Minibinder design against holo-[acyl-carrier-protein] synthase

The target is holo-[acyl-carrier-protein] synthase from the Terrabacteria group.

Target sequence: MKASPFRVGIDLVAVQQVRESLERYGQRYLQRIFTDDEQSYCLSLATAQAQIASLSARFAAKEATMKVLRIERGIDWRQIEVRRWPEGYCDLVLSGEAALLAQERGICTLSLSLSHEAEYATAIVIADFF

Starting binder sequence: GKDLLEKFKNSNGLLYEIAKELMRAFQRLKKQGRLTKKIRKKLGNQAKAIIKALAKSLGFSKEDLEQFKEFLDALIQSFSDDDFFHH

The predicted pose of the binder on its target:
């Protein structure tokens, strides 16, 4: 039986979990998990609920990507960035060790789907391989 | 369920991987007591959307897409009948 040329990661994050982390740790939490660009976009949204839901979706995307890369521990979460383009879509940009791992593992592209509502954020990440 | 998953294994590797990971995610969420009807539908619809977006570039057949939709509907339905008291 042959290995699939694809790998999929799916993650669901409670928005309340991210809200509680922000309340407890504040700016330190944001700077540990999210890039400056991610913070700039998410915190520009009109309401706290929208800000936290958008951050939660990015948290879920990072977790789903780590599953796809089979990252166990100890990676800088900011090396997995959700980038919003002027055209309105989002994709994943890898840097540092995350980018090196993706290259070593033969990952050709990463595709991302983000979704959120009041209580939960979800991400689906699809890797295809050379 | 599992019968439909086996059909994808030999016909479309991407659909197989998505189906497999959806089943794993549903099972994990159910074990955690977090698998509500809303979440099942949300994850299913999100999977349909990303498959539809990728079908054009990857050349999925109409039959594969219809079978995957049938799989998703069956998956969502089968987990709806397993709701129990949780404490």
């Amino acid at each position: 039986m042959k290995a699939s040329p694809f790998r999929v990661g799916i993650d669901l994050v409670a928005v309340q979990q991210v809200r509680e982390s922000l309340e407890r740790y504040g700016q330190r939490y944001l700077q540990r998990i999210f890039t400056d660009d991610e913070q700039s976009y998410c915190l520009s949204l009109a309401t706290a609920q929208a800000q936290i839901a958008s951050l939660s979706a990015r948290f879920a995307a990072k977790e789903a990507t780590m599953k796809v890369l089979r990252i166990e521990r100890g990676i800088d979460w900011r090396q997995i960035e959700v980038r919003r383009w002027p055209e309105g879509y989002c994709d994943l940009v890898l840097s540092g060790e995350a980018a090196l791992l993706a290259q070593e593992r033969g990952i050709c592209t990463l595709s991302l789907s983000l979704s959120h509502e009041a209580e939960y954020a979800t991400a689906i990440v699809i890797a295809d391989f050379f | 369920g599992k019968d439909l998953l086996e059909k994808f294994k030999n016909s479309n590797g991407l659909l197989y991987e998505i189906a497999k990971e959806l089943m794993r995610a549903f099972q994990r969420l159910k074990k955690q007591g977090r698998l509500t009807k809303k979440i099942r539908k949300k994850l299913g619809n999100q999977a349909k959307a990303i498959i539809k977006a990728l079908a054009k570039s990857l050349g999925f057949s109409k039959e594969d897409l219809e079978q995957f939709k049938e799989f998703l509907d069956a998956l969502i339905q089968s987990f709806s009948d397993d709701d129990f008291f949780h404490h």

All structures and changes in binding described here are computational predictions, and none is confirmed by measurement.

The first design makes the substitutions L22A/R34Q/L54V in the starting binder, which is the initial parent sequence. Leu22, in helix 2, rests against the target's Ile10. Loop residue Arg34 grazes the target's Leu12, Val13, Ala14 and Tyr120, and Leu54, in helix 3, lies at the edge of its Ser111 and Ile126. The combination is predicted to diminish binding and is set aside. No reliable binding mode emerges. Shortening two leucines may remove useful nonpolar surface, although the three effects cannot be separated.

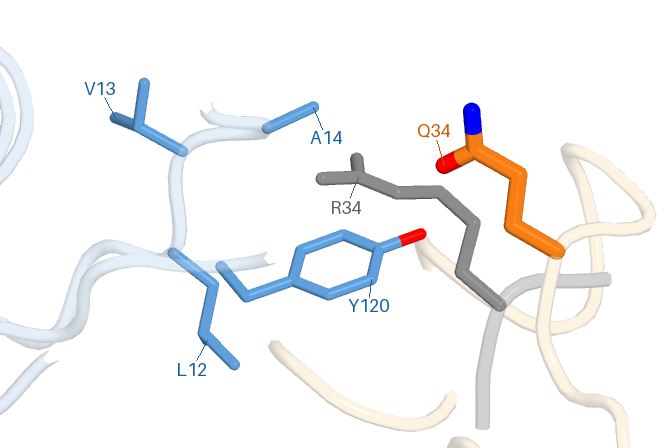
R34Q beside target Leu12, Val13, Ala14 and Tyr120, with the old side chain in gray, the new one in orange and target residues in blue. Throughout, dashed lines are the polar contacts of just the one model drawn; the text follows the consensus of the predictions, so the two can differ.

L14I/E17K/E21L changes one face of helix 2. In the parent sequence, Leu14 meets target Phe6 and Ile126, Glu17 meets target Ser4 and Phe6, and Glu21 lies along target Val8 and Ile10. This design is disfavored by the calculation, and its placement on the target is uncertain. Leucine might seem a natural partner for Val8 and Ile10, but any benefit could be masked by the charge reversal at 17 or the altered branching at 14.

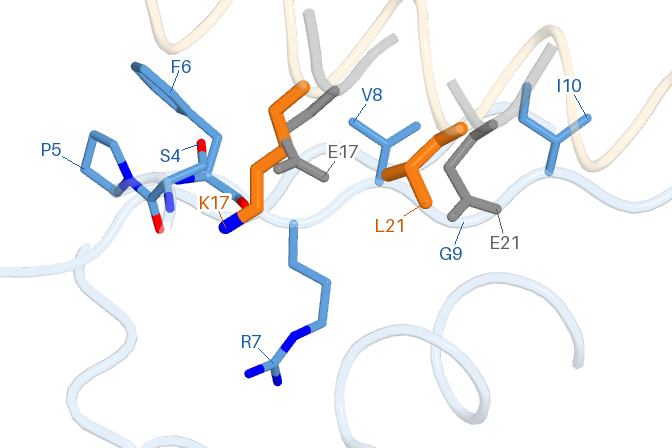
E21L and E17K near target Ser4, Phe6, Val8 and Ile10, with the variant laid onto the earlier design's pose.

K9R/E17R/I50V alters a position in each of the first three helices. Lys9 touches the target's Met1, Glu17 its Ser4 and Phe6, and Ile50 its strand residues Ser113 and Ile126. The design underperforms in silico, with no dependable complex to inspect. It shares a positive charge at 17 with the previous design, which makes that substitution a suspect without isolating it.

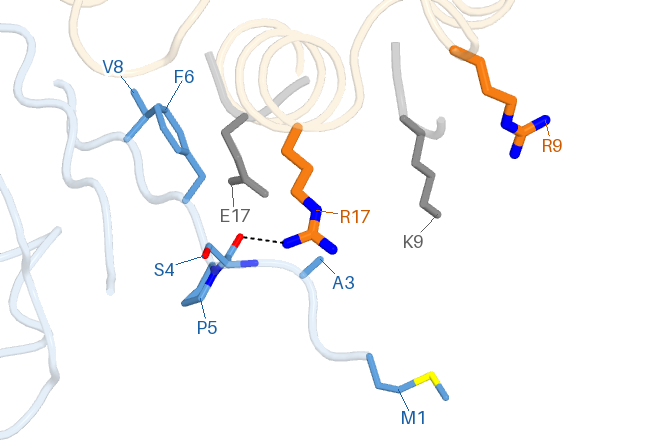
E17R and K9R near target Met1, Ser4, Phe6 and Val8.

In R34W/Q46R/L54H, Arg34 and Leu54 have only marginal contacts to give up, while Gln46, in helix 3, hydrogen-bonds to target Ser113 and Thr122 and leans on Ile124. The result is inferior by the score. The model cannot place this binder with confidence. One possibility is that the longer, charged arginine fits poorly among the small hydroxyl-bearing residues that the glutamine amide engages.

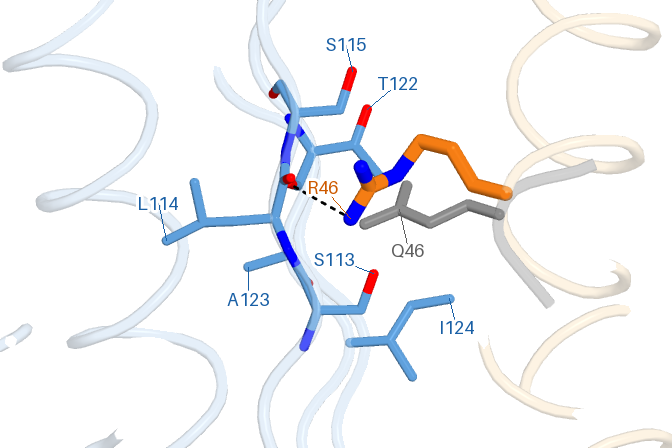
Q46R beside target Ser113, Ser115, Thr122 and Ile124.

G13M/E17I/I39W replaces Gly13, whose backbone hydrogen-bonds to target Ser4, its neighbor Glu17, and Ile39, which sits in helix 3 against target Leu12 and Tyr120. These substitutions are predicted to impair binding, and the docking is unresolved. Added bulk at 13 or 39 could hold the helices away from the target, and the glutamate at 17 is again missing.

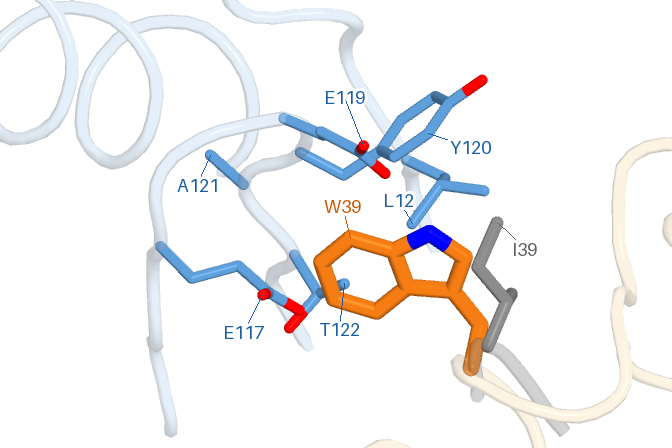
I39W beside target Leu12, Glu117, Tyr120 and Thr122.

K38V acts alone on a helix 3 lysine that forms a salt bridge with the target's Glu117. The calculation disfavors it and yields no trustworthy pose. Valine cannot pair with a carboxylate and is also a poorer helix former, so the loss may involve both the charge interaction and the local structure.

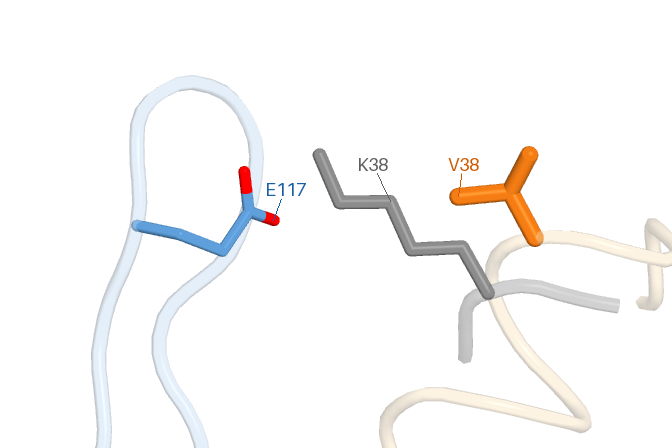
K38V opposite target Glu117.

E17R is next made on its own, replacing the glutamate that lies against target Ser4 and Phe6. It is predicted to diminish binding sharply. With no credible complex, the contacts cannot explain the drop, but this substitution is evidently enough to cause one. It may therefore have contributed to the result for K9R/E17R/I50V.

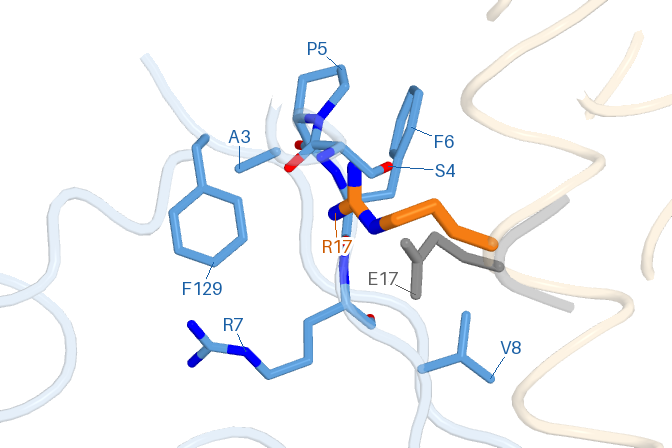
E17R near target Ser4, Phe6, Arg7 and Val8, with the variant laid onto the earlier design's pose.

E17Y/R28L/I50V changes Glu17 beside target Ser4 and Phe6, Ile50 over target Ser113 and Ile126, and Arg28, a helix 2 residue close to the like charge of target Lys67. The design is inferior by the score and has no well-defined binding mode. Any relief of repulsion at 28 is apparently insufficient when the other two substitutions accompany it. The parent sequence is still the starting binder.

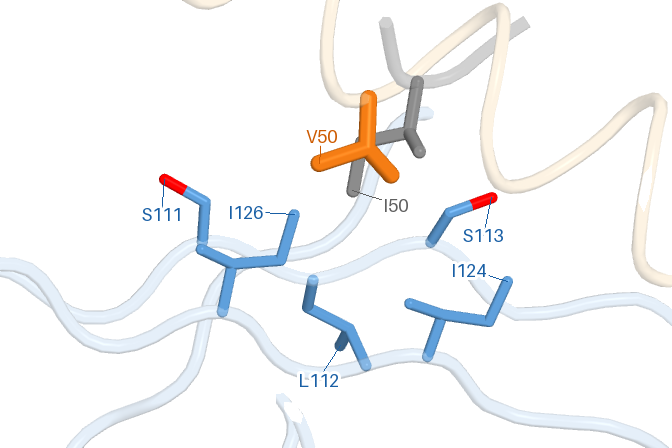
I50V over target Ser111, Ser113, Ile124 and Ile126.

L22F puts an aromatic ring in place of the leucine that contacts target Ile10. Predicted binding is essentially unchanged, and the substitution is not kept. Phe22 also rests on Ile10, but the binder shifts. Its Lys42 gains salt bridges to target Glu117 and Glu119 and its Ile18 reaches target Ile124, while contacts with target Ser4 and the one between Ile39 and target Leu12 disappear. The gains and losses seem to cancel, suggesting that position 22 tolerates a larger hydrophobic residue.

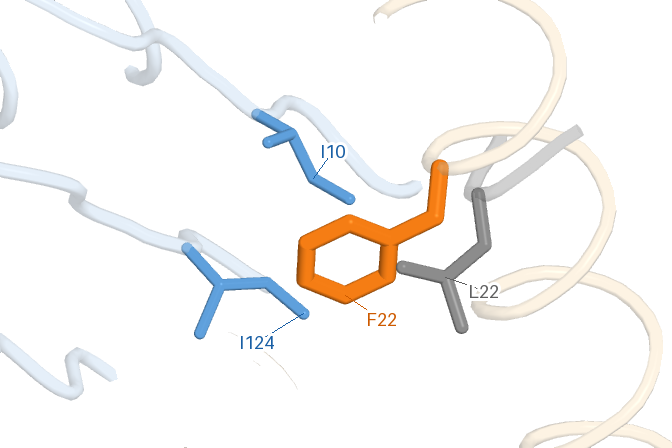
L22F beside target Ile10 and Ile124.

I50H exchanges the helix 3 isoleucine lying over target Ser113 and Ile126 for histidine. It is predicted to improve binding and becomes the parent sequence. His50 hydrogen-bonds to target Ser113 and Thr122 and also contacts Leu114, Ser115 and Ile124. The binder moves, so that its Lys42 pairs with target Glu117 and Glu119, while Leu29 and Ile39 leave target Leu12 and Gly13 loses its bond to target Ser4. This part of the sheet mixes hydroxyl groups with nonpolar side chains, and an imidazole ring probably suits it by offering both hydrogen bonds and a flat packing surface.

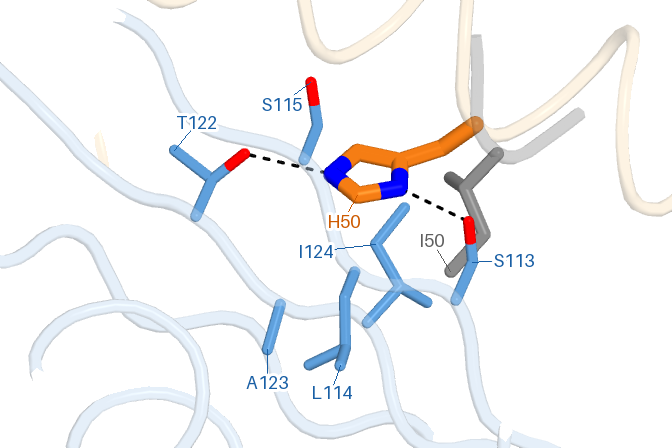
I50H over target Ser113, Ser115, Thr122 and Ile124, with the old binder laid onto the new pose.

L22N/R34Q/H50N replaces that histidine, bonded to target Ser113 and Thr122, along with Leu22 on target Ile10 and Arg34 at the fringe of target Leu12. The design underperforms in silico by a wide margin, and no convincing pose remains. Asparagine can hydrogen-bond at 50 but covers less surface than a ring, and at 22 it would set a polar amide against isoleucine. Either could contribute.

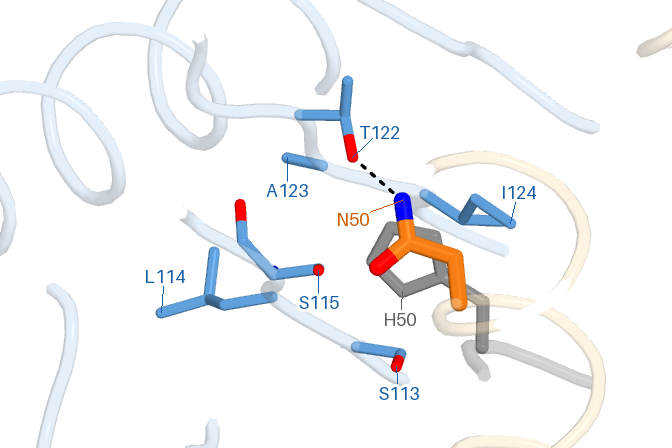
H50N over target Ser113, Ser115, Thr122 and Ile124.

K42L removes a helix 3 lysine that lies against target Tyr120 and forms salt bridges with target Glu117 and Glu119. The score is about level with the parent sequence, which stays in place. Leu42 still touches Glu117 and Tyr120, although the salt bridges are gone and the binder's Gln46 loses contact with target Ser115 and the Tyr120 backbone. This suggests that nonpolar contact at 42 can stand in for charge pairing.

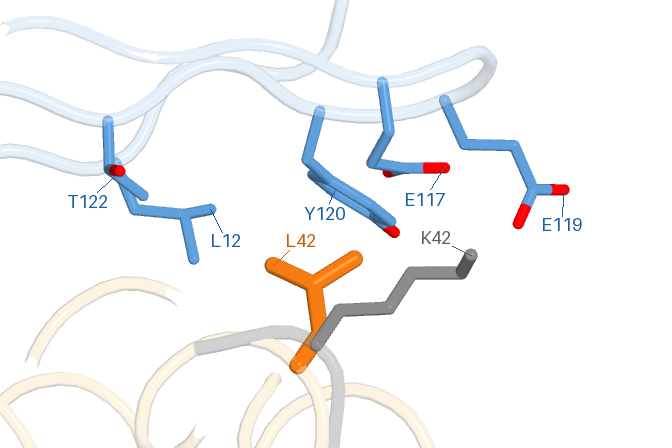
K42L beside target Glu117, Glu119, Tyr120 and Thr122.

E17V changes a glutamate that, in the current pose, only brushes target Ser4, Phe6 and Val8. Valine is predicted to impair binding and is not adopted. It makes a hydrophobic contact with Val8, but the binder's Glu21 comes away from target Gly9 and Ile10. Since basic, aliphatic and aromatic replacements all appear in lower-ranked designs, glutamate may help position helix 2 in a way that its slight contacts do not reveal.

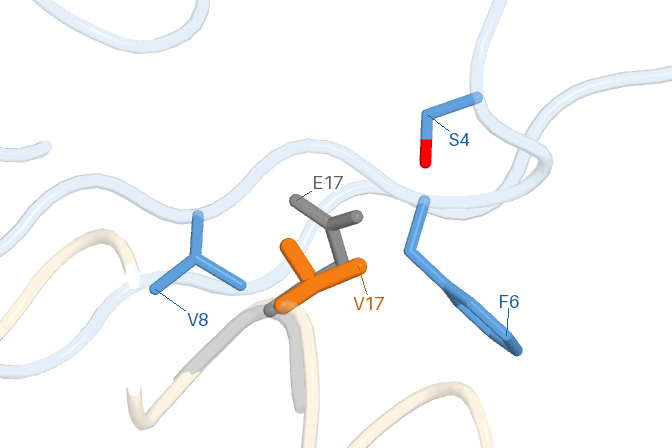
E17V near target Ser4, Phe6 and Val8.

R28W replaces the arginine near the target's positively charged Lys67. The design is disfavored by the calculation, so Arg28 stays. Trp28 finds no lasting partner on the target. Removing the like charge may simply leave a large hydrophobic ring exposed, though the contacts alone do not account for the decline.

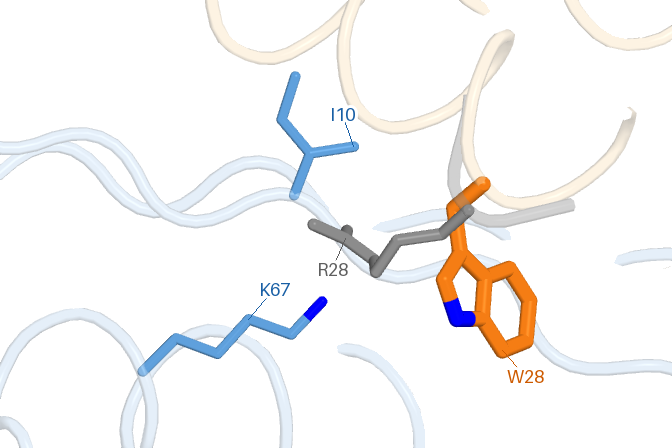
R28W near target Ile10 and Lys67.

L22R/K42R/Q46Y affects Leu22 on target Ile10, Lys42 between target Glu117 and Glu119, and Gln46, which hydrogen-bonds to target Thr122 and the Tyr120 backbone. It is far inferior by the score, and the model settles on no clear complex. The charge at 42 is conserved, so the likelier causes are a charged group against Ile10 or a bulky ring crowding the sheet at 46. Neither is tested alone.

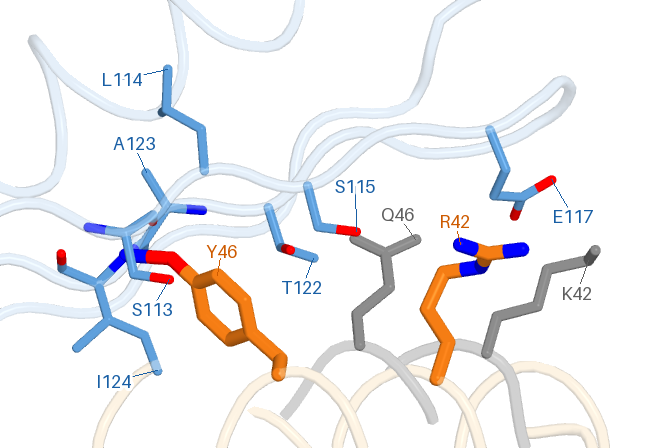
Q46Y and K42R beside target Ser113, Ser115, Glu117 and Thr122.

I39V/L43M/L58E lies entirely in helix 3. Ile39 contacts target Tyr120, Leu43 contacts target Leu12, and Leu58 skims target Ser111 and Ile126. The set is predicted to boost binding substantially and is carried forward as the new parent sequence. Val39 and Met43 keep the same partners, and Glu58 remains peripheral, near Ser111. Elsewhere in the binder, Gln46 gains a hydrogen bond to target Ser115 and Leu54 settles onto target Ile126. A smaller residue at 39 and a more flexible one at 43 may let the helix seat better, but these modest contact changes do not fully explain so large a gain or assign it to one substitution.

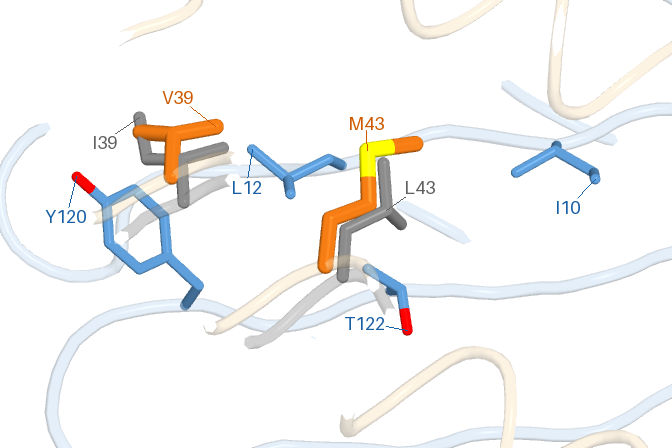
I39V and L43M beside target Ile10, Leu12, Tyr120 and Thr122.

I18V/K42L/Q46N changes Ile18, which rests on target Val8 from helix 2, Lys42 with its salt bridges to target Glu117 and Glu119, and Gln46 with its hydrogen bonds to target Ser115, Tyr120 and Thr122. This design outperforms the parent sequence in silico and replaces it. The pose shifts: Val18 meets target Ile126, Leu42 nestles among target Ser115, His116, Glu117, Tyr120, Ala121 and Thr122, and Asn46 hydrogen-bonds to the side chain and backbone of target Ser113. The binder's Leu29 and Val39 now reach target Leu12, while His50 gives up its bond to Ser113. Shorter side chains may allow a closer fit to the sheet. K42L alone was neutral in an earlier parent sequence, so the gain belongs to the combination.

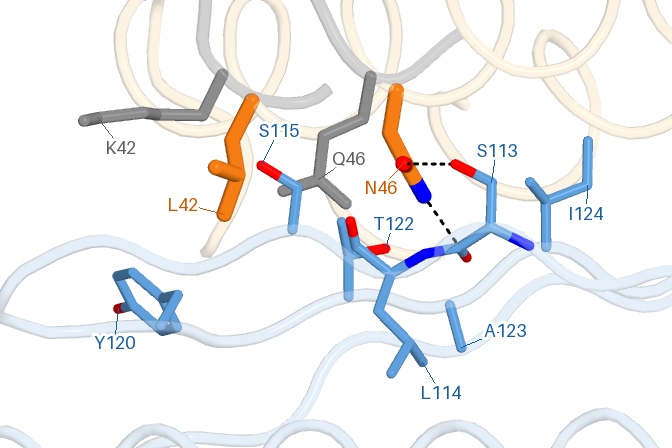
Q46N and K42L beside target Ser113, Ser115, Tyr120 and Thr122, with the old binder laid onto the new pose.

The best design overall carries I18V/I39V/K42L/L43M/Q46N/I50H/L58E. It is far superior to the starting binder by the score, and its interface is modelled with confidence.

Final binder sequence: GKDLLEKFKNSNGLLYEVAKELMRAFQRLKKQGRLTKKVRKLMGNNAKAHIKALAKSEGFSKEDLEQFKEFLDALIQSFSDDDFFHH

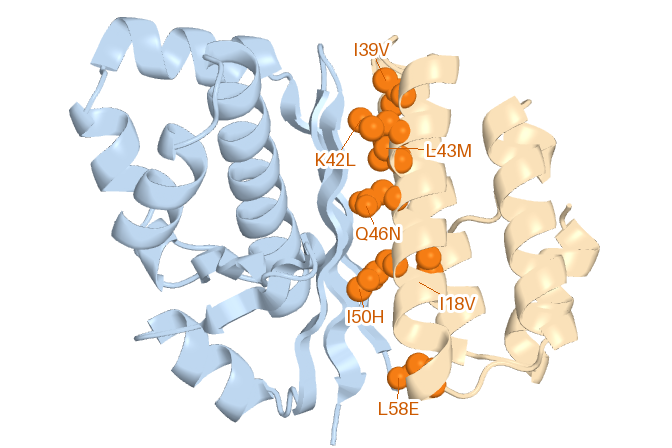
The whole final complex, with the target in pale blue, the binder in pale orange and side chains that differ from the start as orange spheres.

The predictions favor a binder that lays helices 2 and 3 across the target's sheet and matches its nonpolar and hydroxyl-bearing patches. On the binder, Leu14 and Val18 cover the target's Phe6 and Ile126 patch, and Glu21 and a hydrophobic residue at 22 meet target Ile10. Moderately sized nonpolar residues at 29, 39, 42 and 43 cover target Leu12, Tyr120 and Thr122. The target's serines are best served by compact hydrogen-bonding groups, with Asn46 bonding to Ser113 and His50 to Ser111 in the final model. Histidine at 50 is the only gain traced to a single substitution.

At the edges, the calculations favor keeping binder Glu17, which ends up hydrogen-bonded to target Ser4, and Lys38, which ends up paired with target Glu119. They disfavor arginine or valine at 17, valine at 38 and tryptophan at 28, despite the like charge near Arg28. With less certainty, because these appear only in combinations, they also argue against small or polar residues at 22 and bulky ones at 39 and 46.